# Designing a minibinder against a YfbU family protein

Target, a YfbU family protein from an unclassified Psychrobacter: MNFTDTERVILANQYEILAKLDNEQAYLDLAENLRDGHEWIYDQKISISPIFNKEQSDFVVSILELYEVIQSSFDALSDKGSLTEDRVKFPGFDGNNEGDYKRFFSALVKNQQFAHVNANTNSHMQKISTYKHMLGKWESLGKGYELSLDDIEAIFDR

Starting binder: VDADEIDFDDARERILRLAREYERDKNFAALARIYKILRRVDPDDREEAVEVILKEFPGNDDLKFRLQRFLEHEEERARRRGDDDDDDDDD

A model of the two together, with the target as the first chain:
């Protein structure tokens, strides 16, 4: 991340303010490294993730929309077959390999979006490929908002 | 126009009741029923229909997000149907 001279001054001033509010020497040290231009040092301390782009965001929103439909449809079925609440629960994303997706999902919930989806946050296994397949299946079934048991089973099927 | 299409004016009161239910309870089933009704509205009238609905719910950012997202999905579905119907002679 490249800061302009102006941005470095602003950030240094802000960290000096934070040091006074929190009584924290580490903020003063960071402000000094910003003023002195020690980029290798302050880049380790000032972390910002890459932009979570529109395609990635649309994907996460889409799989959450599908799980809303699955869960609402599951609740409405009189014959649930072998489906259980655990099976239709949104698994989340792998904290180790899909961390940016996991953080975006958490941010959606914090902003009161999809907070009602019955969900785990960490799937402990990579899920992006599986979710893309599920979205393709939903599309091929006509992207309905009330799914039959057969529809739900087809969406979960490889 | 599709034979299964409905006039928004005929469904307006039902949609508004469902939207009030969704606003109160965050019940996705109510939102899903709104989507099903709107999918049957003439595609050329859907954007206006959504604007009429949203005027009754000022400041409800969630409902606005959901209905705008629905319109995007329906436009994408319409484009894909059109692409599937095209003959491609370049093969």
């Amino acid at each position: 991340m490249n800061f302009t001279d102006t941005e470095r001054v602003i950030l240094a001033n802000q960290y000096e303010i934070l040091a006074k509010l929190d009584n924290e020497q580490a903020y003063l040290d960071l402000a000094e490294n910003l003023r002195d231009g020690h980029e290798w040092i302050y880049d380790q301390k000032i972390s910002i993730s890459p932009i979570f782009n529109k395609e990635q965001s649309d994907f996460v929103v889409s799989i959450l929309e599908l799980y809303e439909v699955i869960q609402s449809s599951f609740d409405a079925l009189s014959d649930k077959g072998s489906l259980t609440e655990d099976r239709v629960k949104f698994p989340g994303f792998d904290g180790n390999n899909e961390g940016d997706y996991k953080r975006f999902f958490s941010a959606l919930v914090k902003n009161q979006q999809f907070a009602h989806v019955n969900a785990n946050t960490n799937s402990h296994m990579q899920k992006i490929s599986t979710y893309k397949h599920m979205l393709g299946k939903w599309e091929s079934l006509g992207k309905g908002y009330e799914l039959s048991l057969d529809d739900i089973e087809a969406i979960f099927d490889r | 126009v599709d034979a299964d299409e409905i006039d928004f004016d005929d469904a307006r009161e039902r949609i508004l009741r469902l939207a009030r239910e969704y606003e109160r309870d965050k019940n996705f089933a109510a939102l899903a029923r709104i989507y099903k009704i709107l999918r049957r509205v003439d595609p050329d009238d859907r954007e206006e229909a959504v604007e009429v609905i949203l005027k009754e719910f000022p400041g409800n950012d969630d409902l606005k997000f959901r209905l705008q997202r629905f319109l995007e999905h329906e436009e994408e579905r319409a484009r894909r149907r059109g692409d599937d119907d095209d003959d491609d002679d370049d093969d």

All structures and binding changes here come from computer predictions, not measurements.

## Helix 4 and the target's acidic patch

The first mutant is R69Y. Binder Arg69, on helix 4, forms salt bridges with target Asp58 and Glu65, hydrogen-bonds to Ser62 and lies against Val61. Computed binding goes down sharply, and the complex cannot be modelled reliably. Tyrosine probably cannot replace a positive charge shared between two carboxylates.

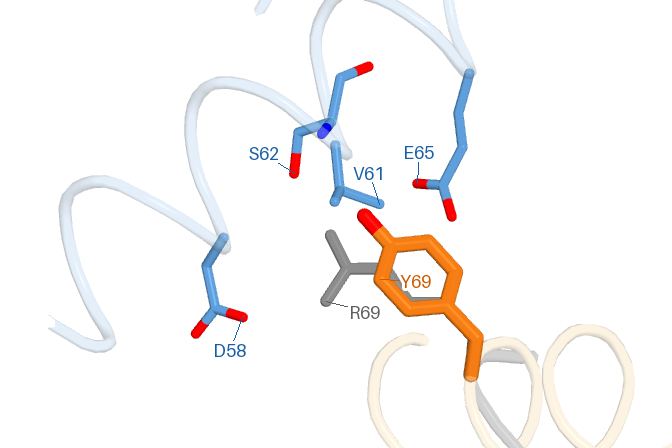
R69Y on the earlier pose, with the old side chain gray, the new one orange, and target Asp58, Val61, Ser62 and Glu65 blue. Here and below, any dashes link polar atoms that lie close in one sampled model; the text counts only contacts that most of the models share.

F28S/R69L changes the same arginine along with Phe28 on helix 2, whose ring covers target Glu68, Val69 and Ser72. The predicted loss is large, with no convincing placement of the binder. Leucine cannot form salt bridges and serine buries little surface, so either could be responsible.

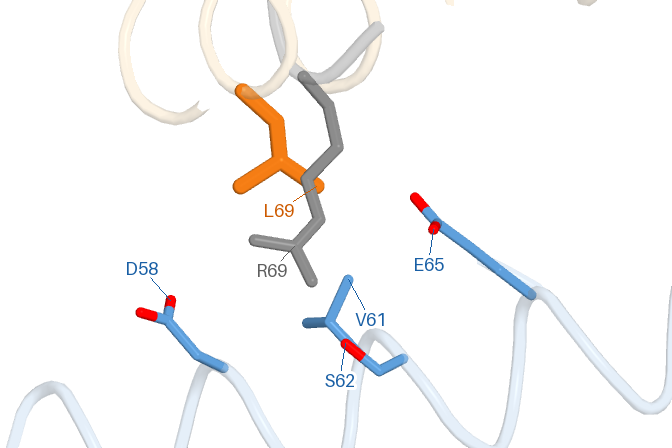
R69L beside target Asp58, Val61, Ser62 and Glu65.

R66S/E74F replaces binder Arg66, which pairs with target Glu68 and leans on Phe114, and binder Glu74, which only grazes target Tyr145. The pair is predicted to be very harmful. No dependable complex emerges; losing the salt bridge is a plausible cause, though the added phenylalanine may contribute.

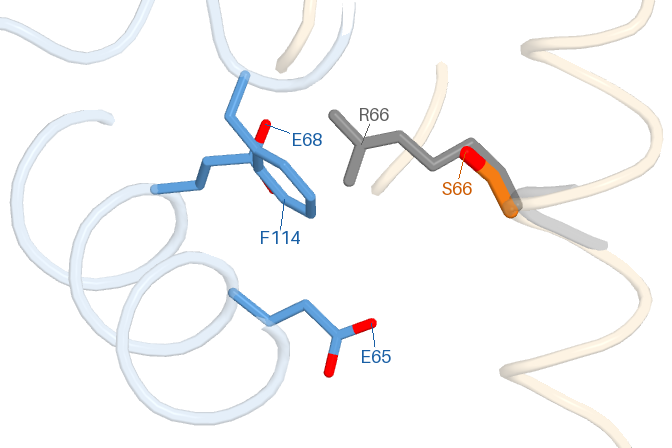
R66S on the earlier pose, with target Glu65, Glu68 and Phe114.

## Binder loops and the contacts around target Tyr145

K26D reverses the charge of a binder loop residue resting against target His116. Computed binding is essentially unchanged, so the starting design remains the running best. The shorter aspartate hardly reaches the histidine, suggesting that this contact contributes little.

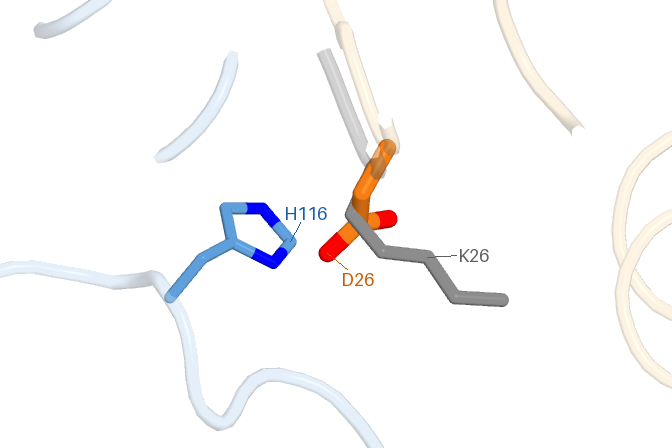
K26D next to target His116.

Next comes R39L/R77Q. Binder Arg39, on helix 2, hydrogen-bonds to the target backbone at Gly142 and Lys143, and both bonds to and rests on Tyr145. Binder Arg77, on helix 4, lies against target Lys143. Computed binding goes far down, leaving the binder's position uncertain. Leucine's side chain cannot donate hydrogen bonds, a likely cost, but the two mutations are not tested separately.

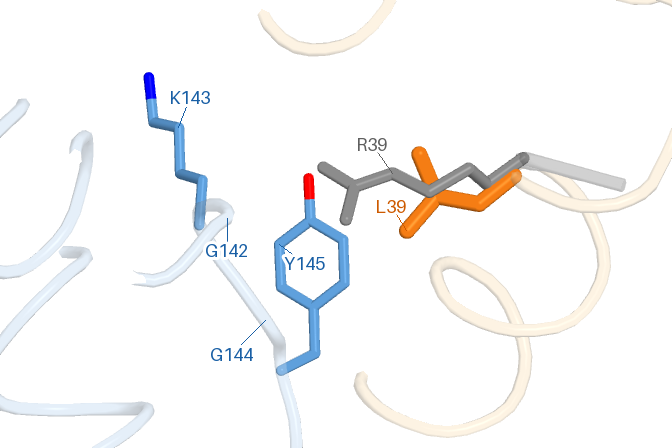
R39L on the earlier pose, with target Gly142, Lys143, Gly144 and Tyr145.

D2R alters the binder's N-terminal loop, where Asp2 has no lasting contact with the target. It is predicted to be harmless but brings no gain and is not kept. Arginine finds no partner either, probably explaining the indifference to charge.

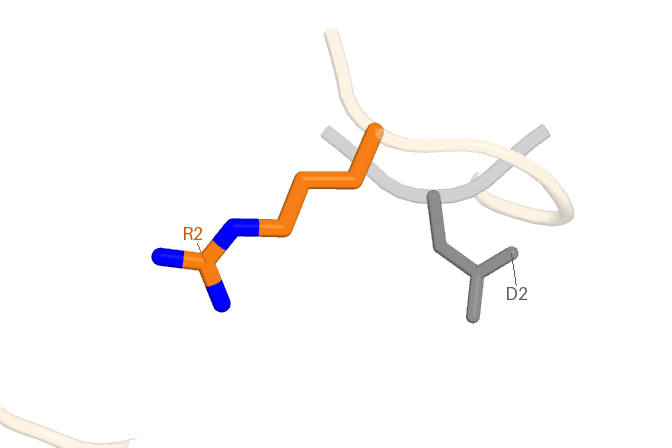
D2R, with no target residue close enough to draw.

K36I replaces a helix 2 lysine that lies along target Glu146 and forms a salt bridge with it. Computed binding goes up, making this the running best. Ile36 sits against both Tyr145 and Glu146 of the target, while binder Arg39 loses its hydrogen bond to that tyrosine. Covering the ring with a branched hydrophobic side chain apparently outweighs both lost polar interactions.

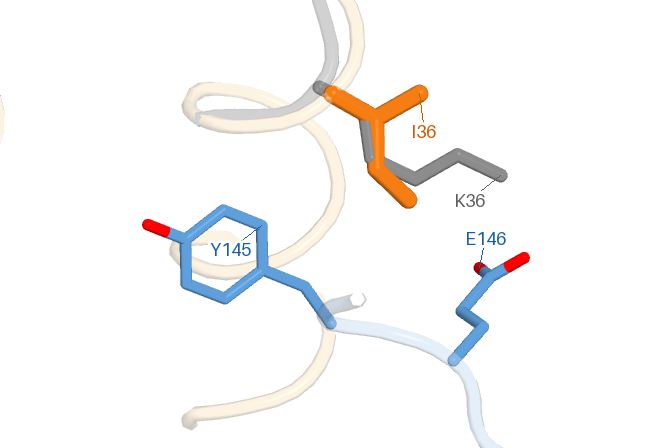
K36I with target Tyr145 and Glu146.

## Helix 4 and the surface around target Val61 and Gln113

A49L/D62N/H73V is built on the Ile36 design. Binder Ala49 on helix 3 and Asp62 on helix 4 have no stable target contacts, while His73 hydrogen-bonds to target Glu65 and Lys143 and rests against the latter. The result is a predicted gain, and all three mutations join the running best.

Binder Asn62 now touches and hydrogen-bonds to target Gln113, and binder Glu72 gains a salt bridge to target Lys54. Val73 only brushes target Lys143, and Leu49 stays off the interface. The new amide contact is an attractive explanation, but no single mutation can be credited.

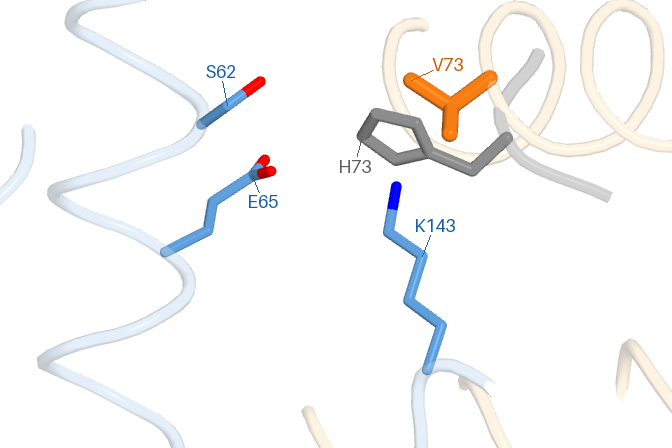
H73V near target Ser62, Glu65 and Lys143.

F28L/F65W swaps two binder rings: Phe28, over target Glu68, Val69 and Ser72, and Phe65, nestled among target Val61, Gln113 and Phe114. A large predicted loss follows, without a trustworthy bound structure. Shrinking one side chain while enlarging the other may spoil the fit at either site.

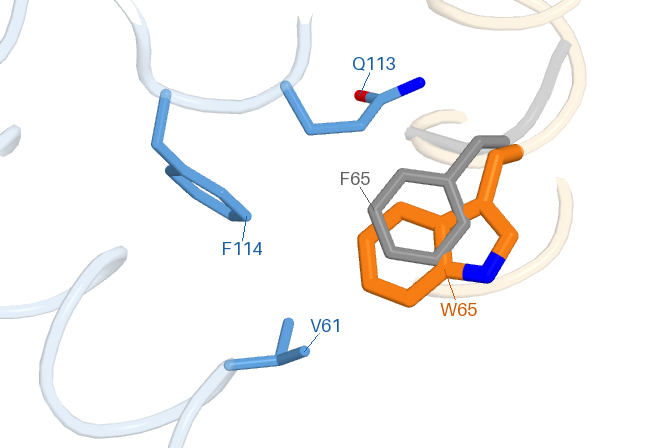
F65W on the earlier pose, with target Val61, Gln113 and Phe114.

In Y35T/N62Q/F70L, the outgoing binder Tyr35 and Phe70 both press on target Tyr145, and Asn62 bonds to target Gln113. Computed binding goes down steeply. Thr35 still meets the tyrosine, Leu70 scarcely does, and Gln62 bonds to the backbone of target Gln112 instead. Among other shifts, binder Arg77 trades a salt bridge with target Glu139 for a backbone hydrogen bond at Gly142. Thinner aromatic packing around the target tyrosine is one likely contributor.

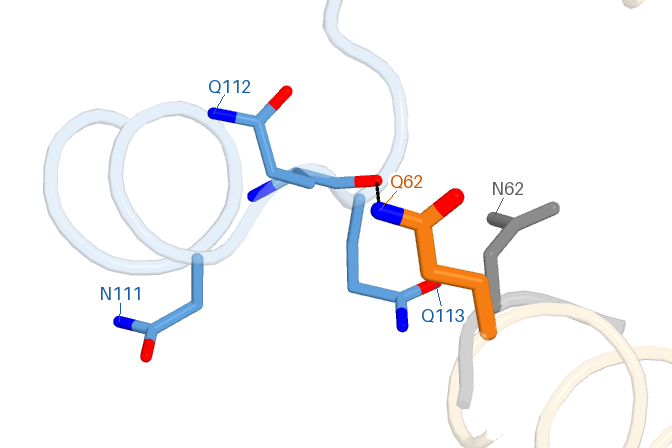
N62Q with target Asn111, Gln112 and Gln113.

F65L/R69N changes neighbours on helix 4: Phe65, against target Val61, Gln113 and Phe114, and Arg69, which bridges target Asp58 and Glu65. This mutant is predicted to be harmful. Leu65 merely skims target Gln113, and Asn69 hardly reaches target Val61 and Glu65. Binder Arg66 picks up a salt bridge to that glutamate, apparently too little to compensate for two shortened side chains.

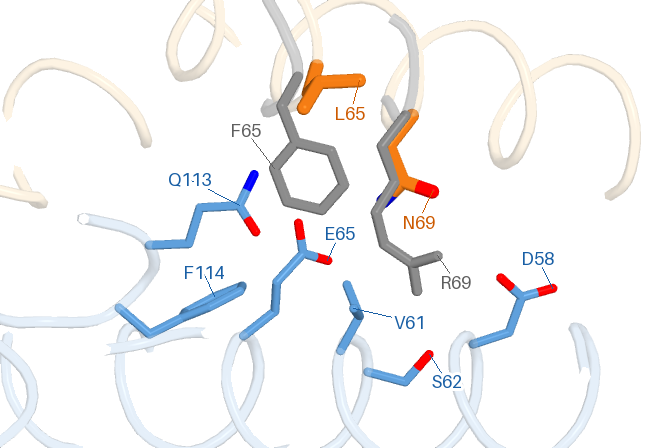
F65L/R69N with target Asp58, Val61, Ser62, Glu65, Gln113 and Phe114.

## Outlying positions and the aromatic contacts

A30H/D91N changes Ala30 in helix 2 and Asp91 at the binder's C-terminus, neither in regular contact with the target. The pair is predicted to be helpful and is carried into the running best. Neither new residue engages the target, so the contacts do not explain the gain.

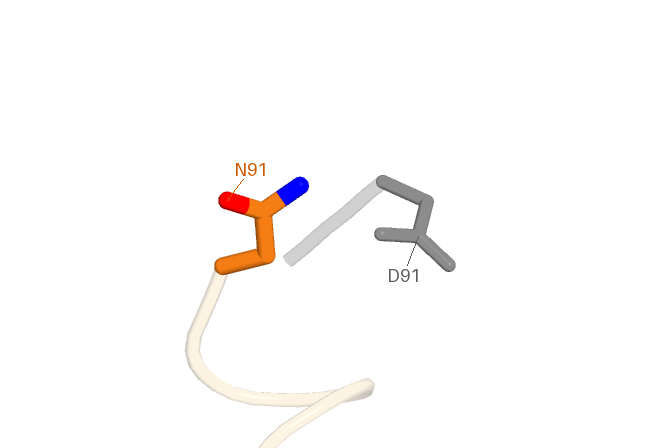
D91N with the old binder laid onto the new pose and no target residue within drawing range.

Y35F/F65W/R81K involves binder Tyr35, against target Tyr145; binder Phe65, now against target Val61 and Gln113; and binder Arg81, which has no steady partner. Computed binding goes down. Phe35 keeps its contact, Trp65 keeps both and adds target Phe114, and Lys81 stays unengaged. These contacts offer no clear reason, and show that touching more residues need not improve a prediction.

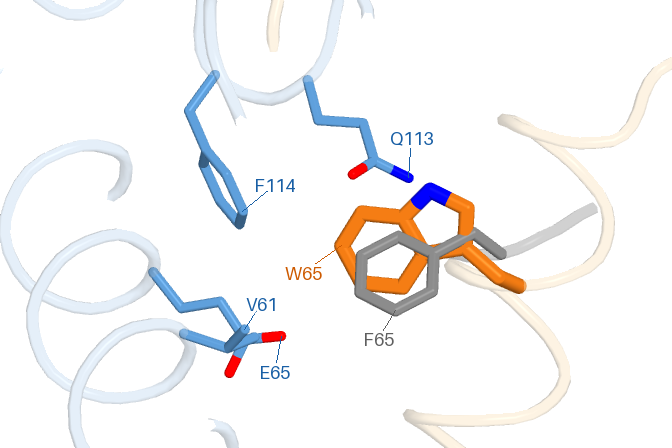
F65W among target Val61, Glu65, Gln113 and Phe114.

A29Y/F65L again replaces binder Phe65, this time with Ala29, a helix 2 residue just within reach of target Ser72. The outcome is a predicted loss. Tyr29 makes only glancing contact with target Ser72 and Glu146, while Leu65 loses target Val61 and retains little of Gln113. Leucine may underfill the phenylalanine's site, although it is never tested alone.

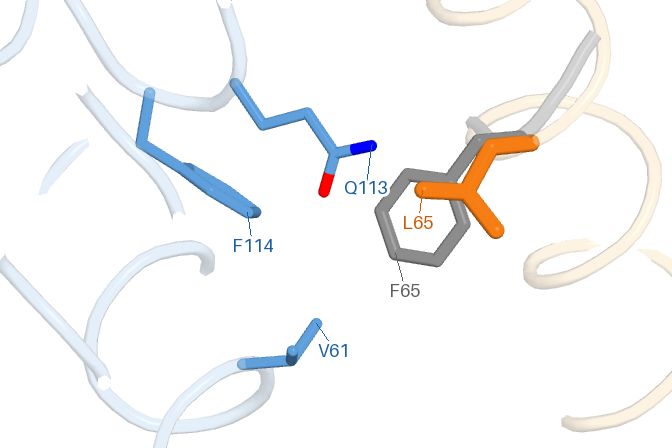
F65L with target Val61, Gln113 and Phe114.

E5L replaces an acidic residue in the binder's N-terminal loop that has no consistent target partner. Computed binding holds level, and the running best stays as it is. Leucine also remains off the interface, presumably with nothing on the target to bury against.

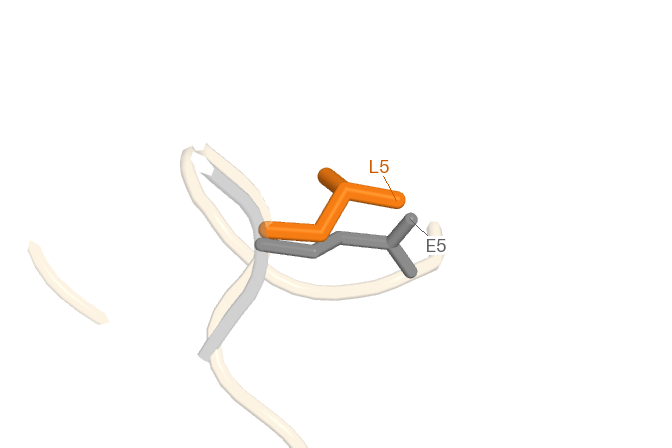
E5L, with no target residue near enough to show.

E75R reverses a charge on helix 4, where binder Glu75 makes no persistent target contact. It is predicted to be strongly harmful, and no reliable bound arrangement is found. Direct contacts do not account for this. One possibility is that another positive charge disturbs an already arginine-rich helix.

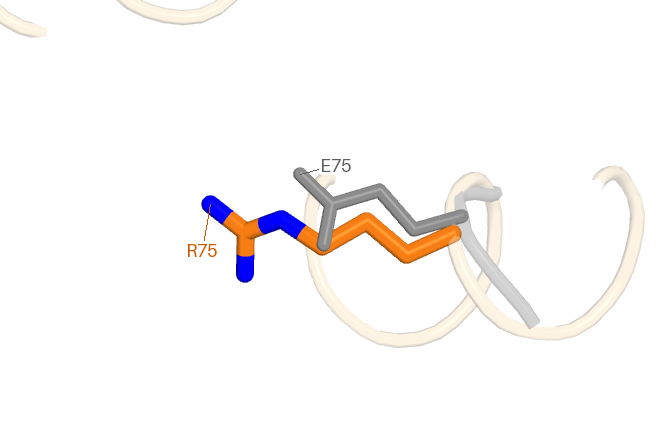
E75R on the earlier pose, with no target residue close enough to include.

## The whole interface

The best design overall carries A30H/K36I/A49L/D62N/H73V/D91N, a large predicted gain over the start: VDADEIDFDDARERILRLAREYERDKNFAHLARIYIILRRVDPDDREELVEVILKEFPGNDNLKFRLQRFLEVEEERARRRGDDDDDDDDN

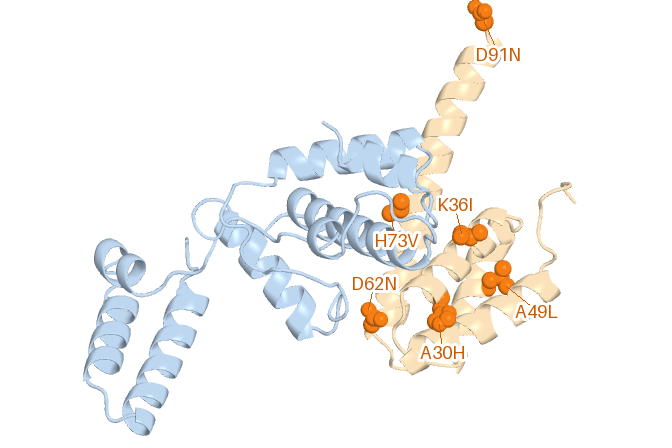
The final complex, with the target pale blue, the binder pale orange and side chains that differ from the start as orange spheres.

The predictions favor long, positive side chains facing the target's acidic patch. Binder Arg69, spanning target Asp58 and Glu65, has the clearest support, since every mutant replacing it loses computed binding, including a single mutation. Binder Arg66 at target Glu68 and binder Arg39 and Arg77 around target Lys143 also look worth keeping, on evidence from combined mutations.

Around target Tyr145, the predictions favor hydrophobic cover from binder Ile36, together with the rings of Tyr35 and Phe70. They also favor retaining phenylalanine at binder positions 28 and 65, against target Val69 and Val61 respectively. A short amide at binder position 62, bonding to target Gln113, belongs to a favored combination.

The changes to avoid are those that accompany predicted losses: neutralizing those arginines, resizing the interface rings, or turning binder Glu75 into arginine. Binder positions 2, 5 and 26 tolerate the mutations tried, with no predicted benefit.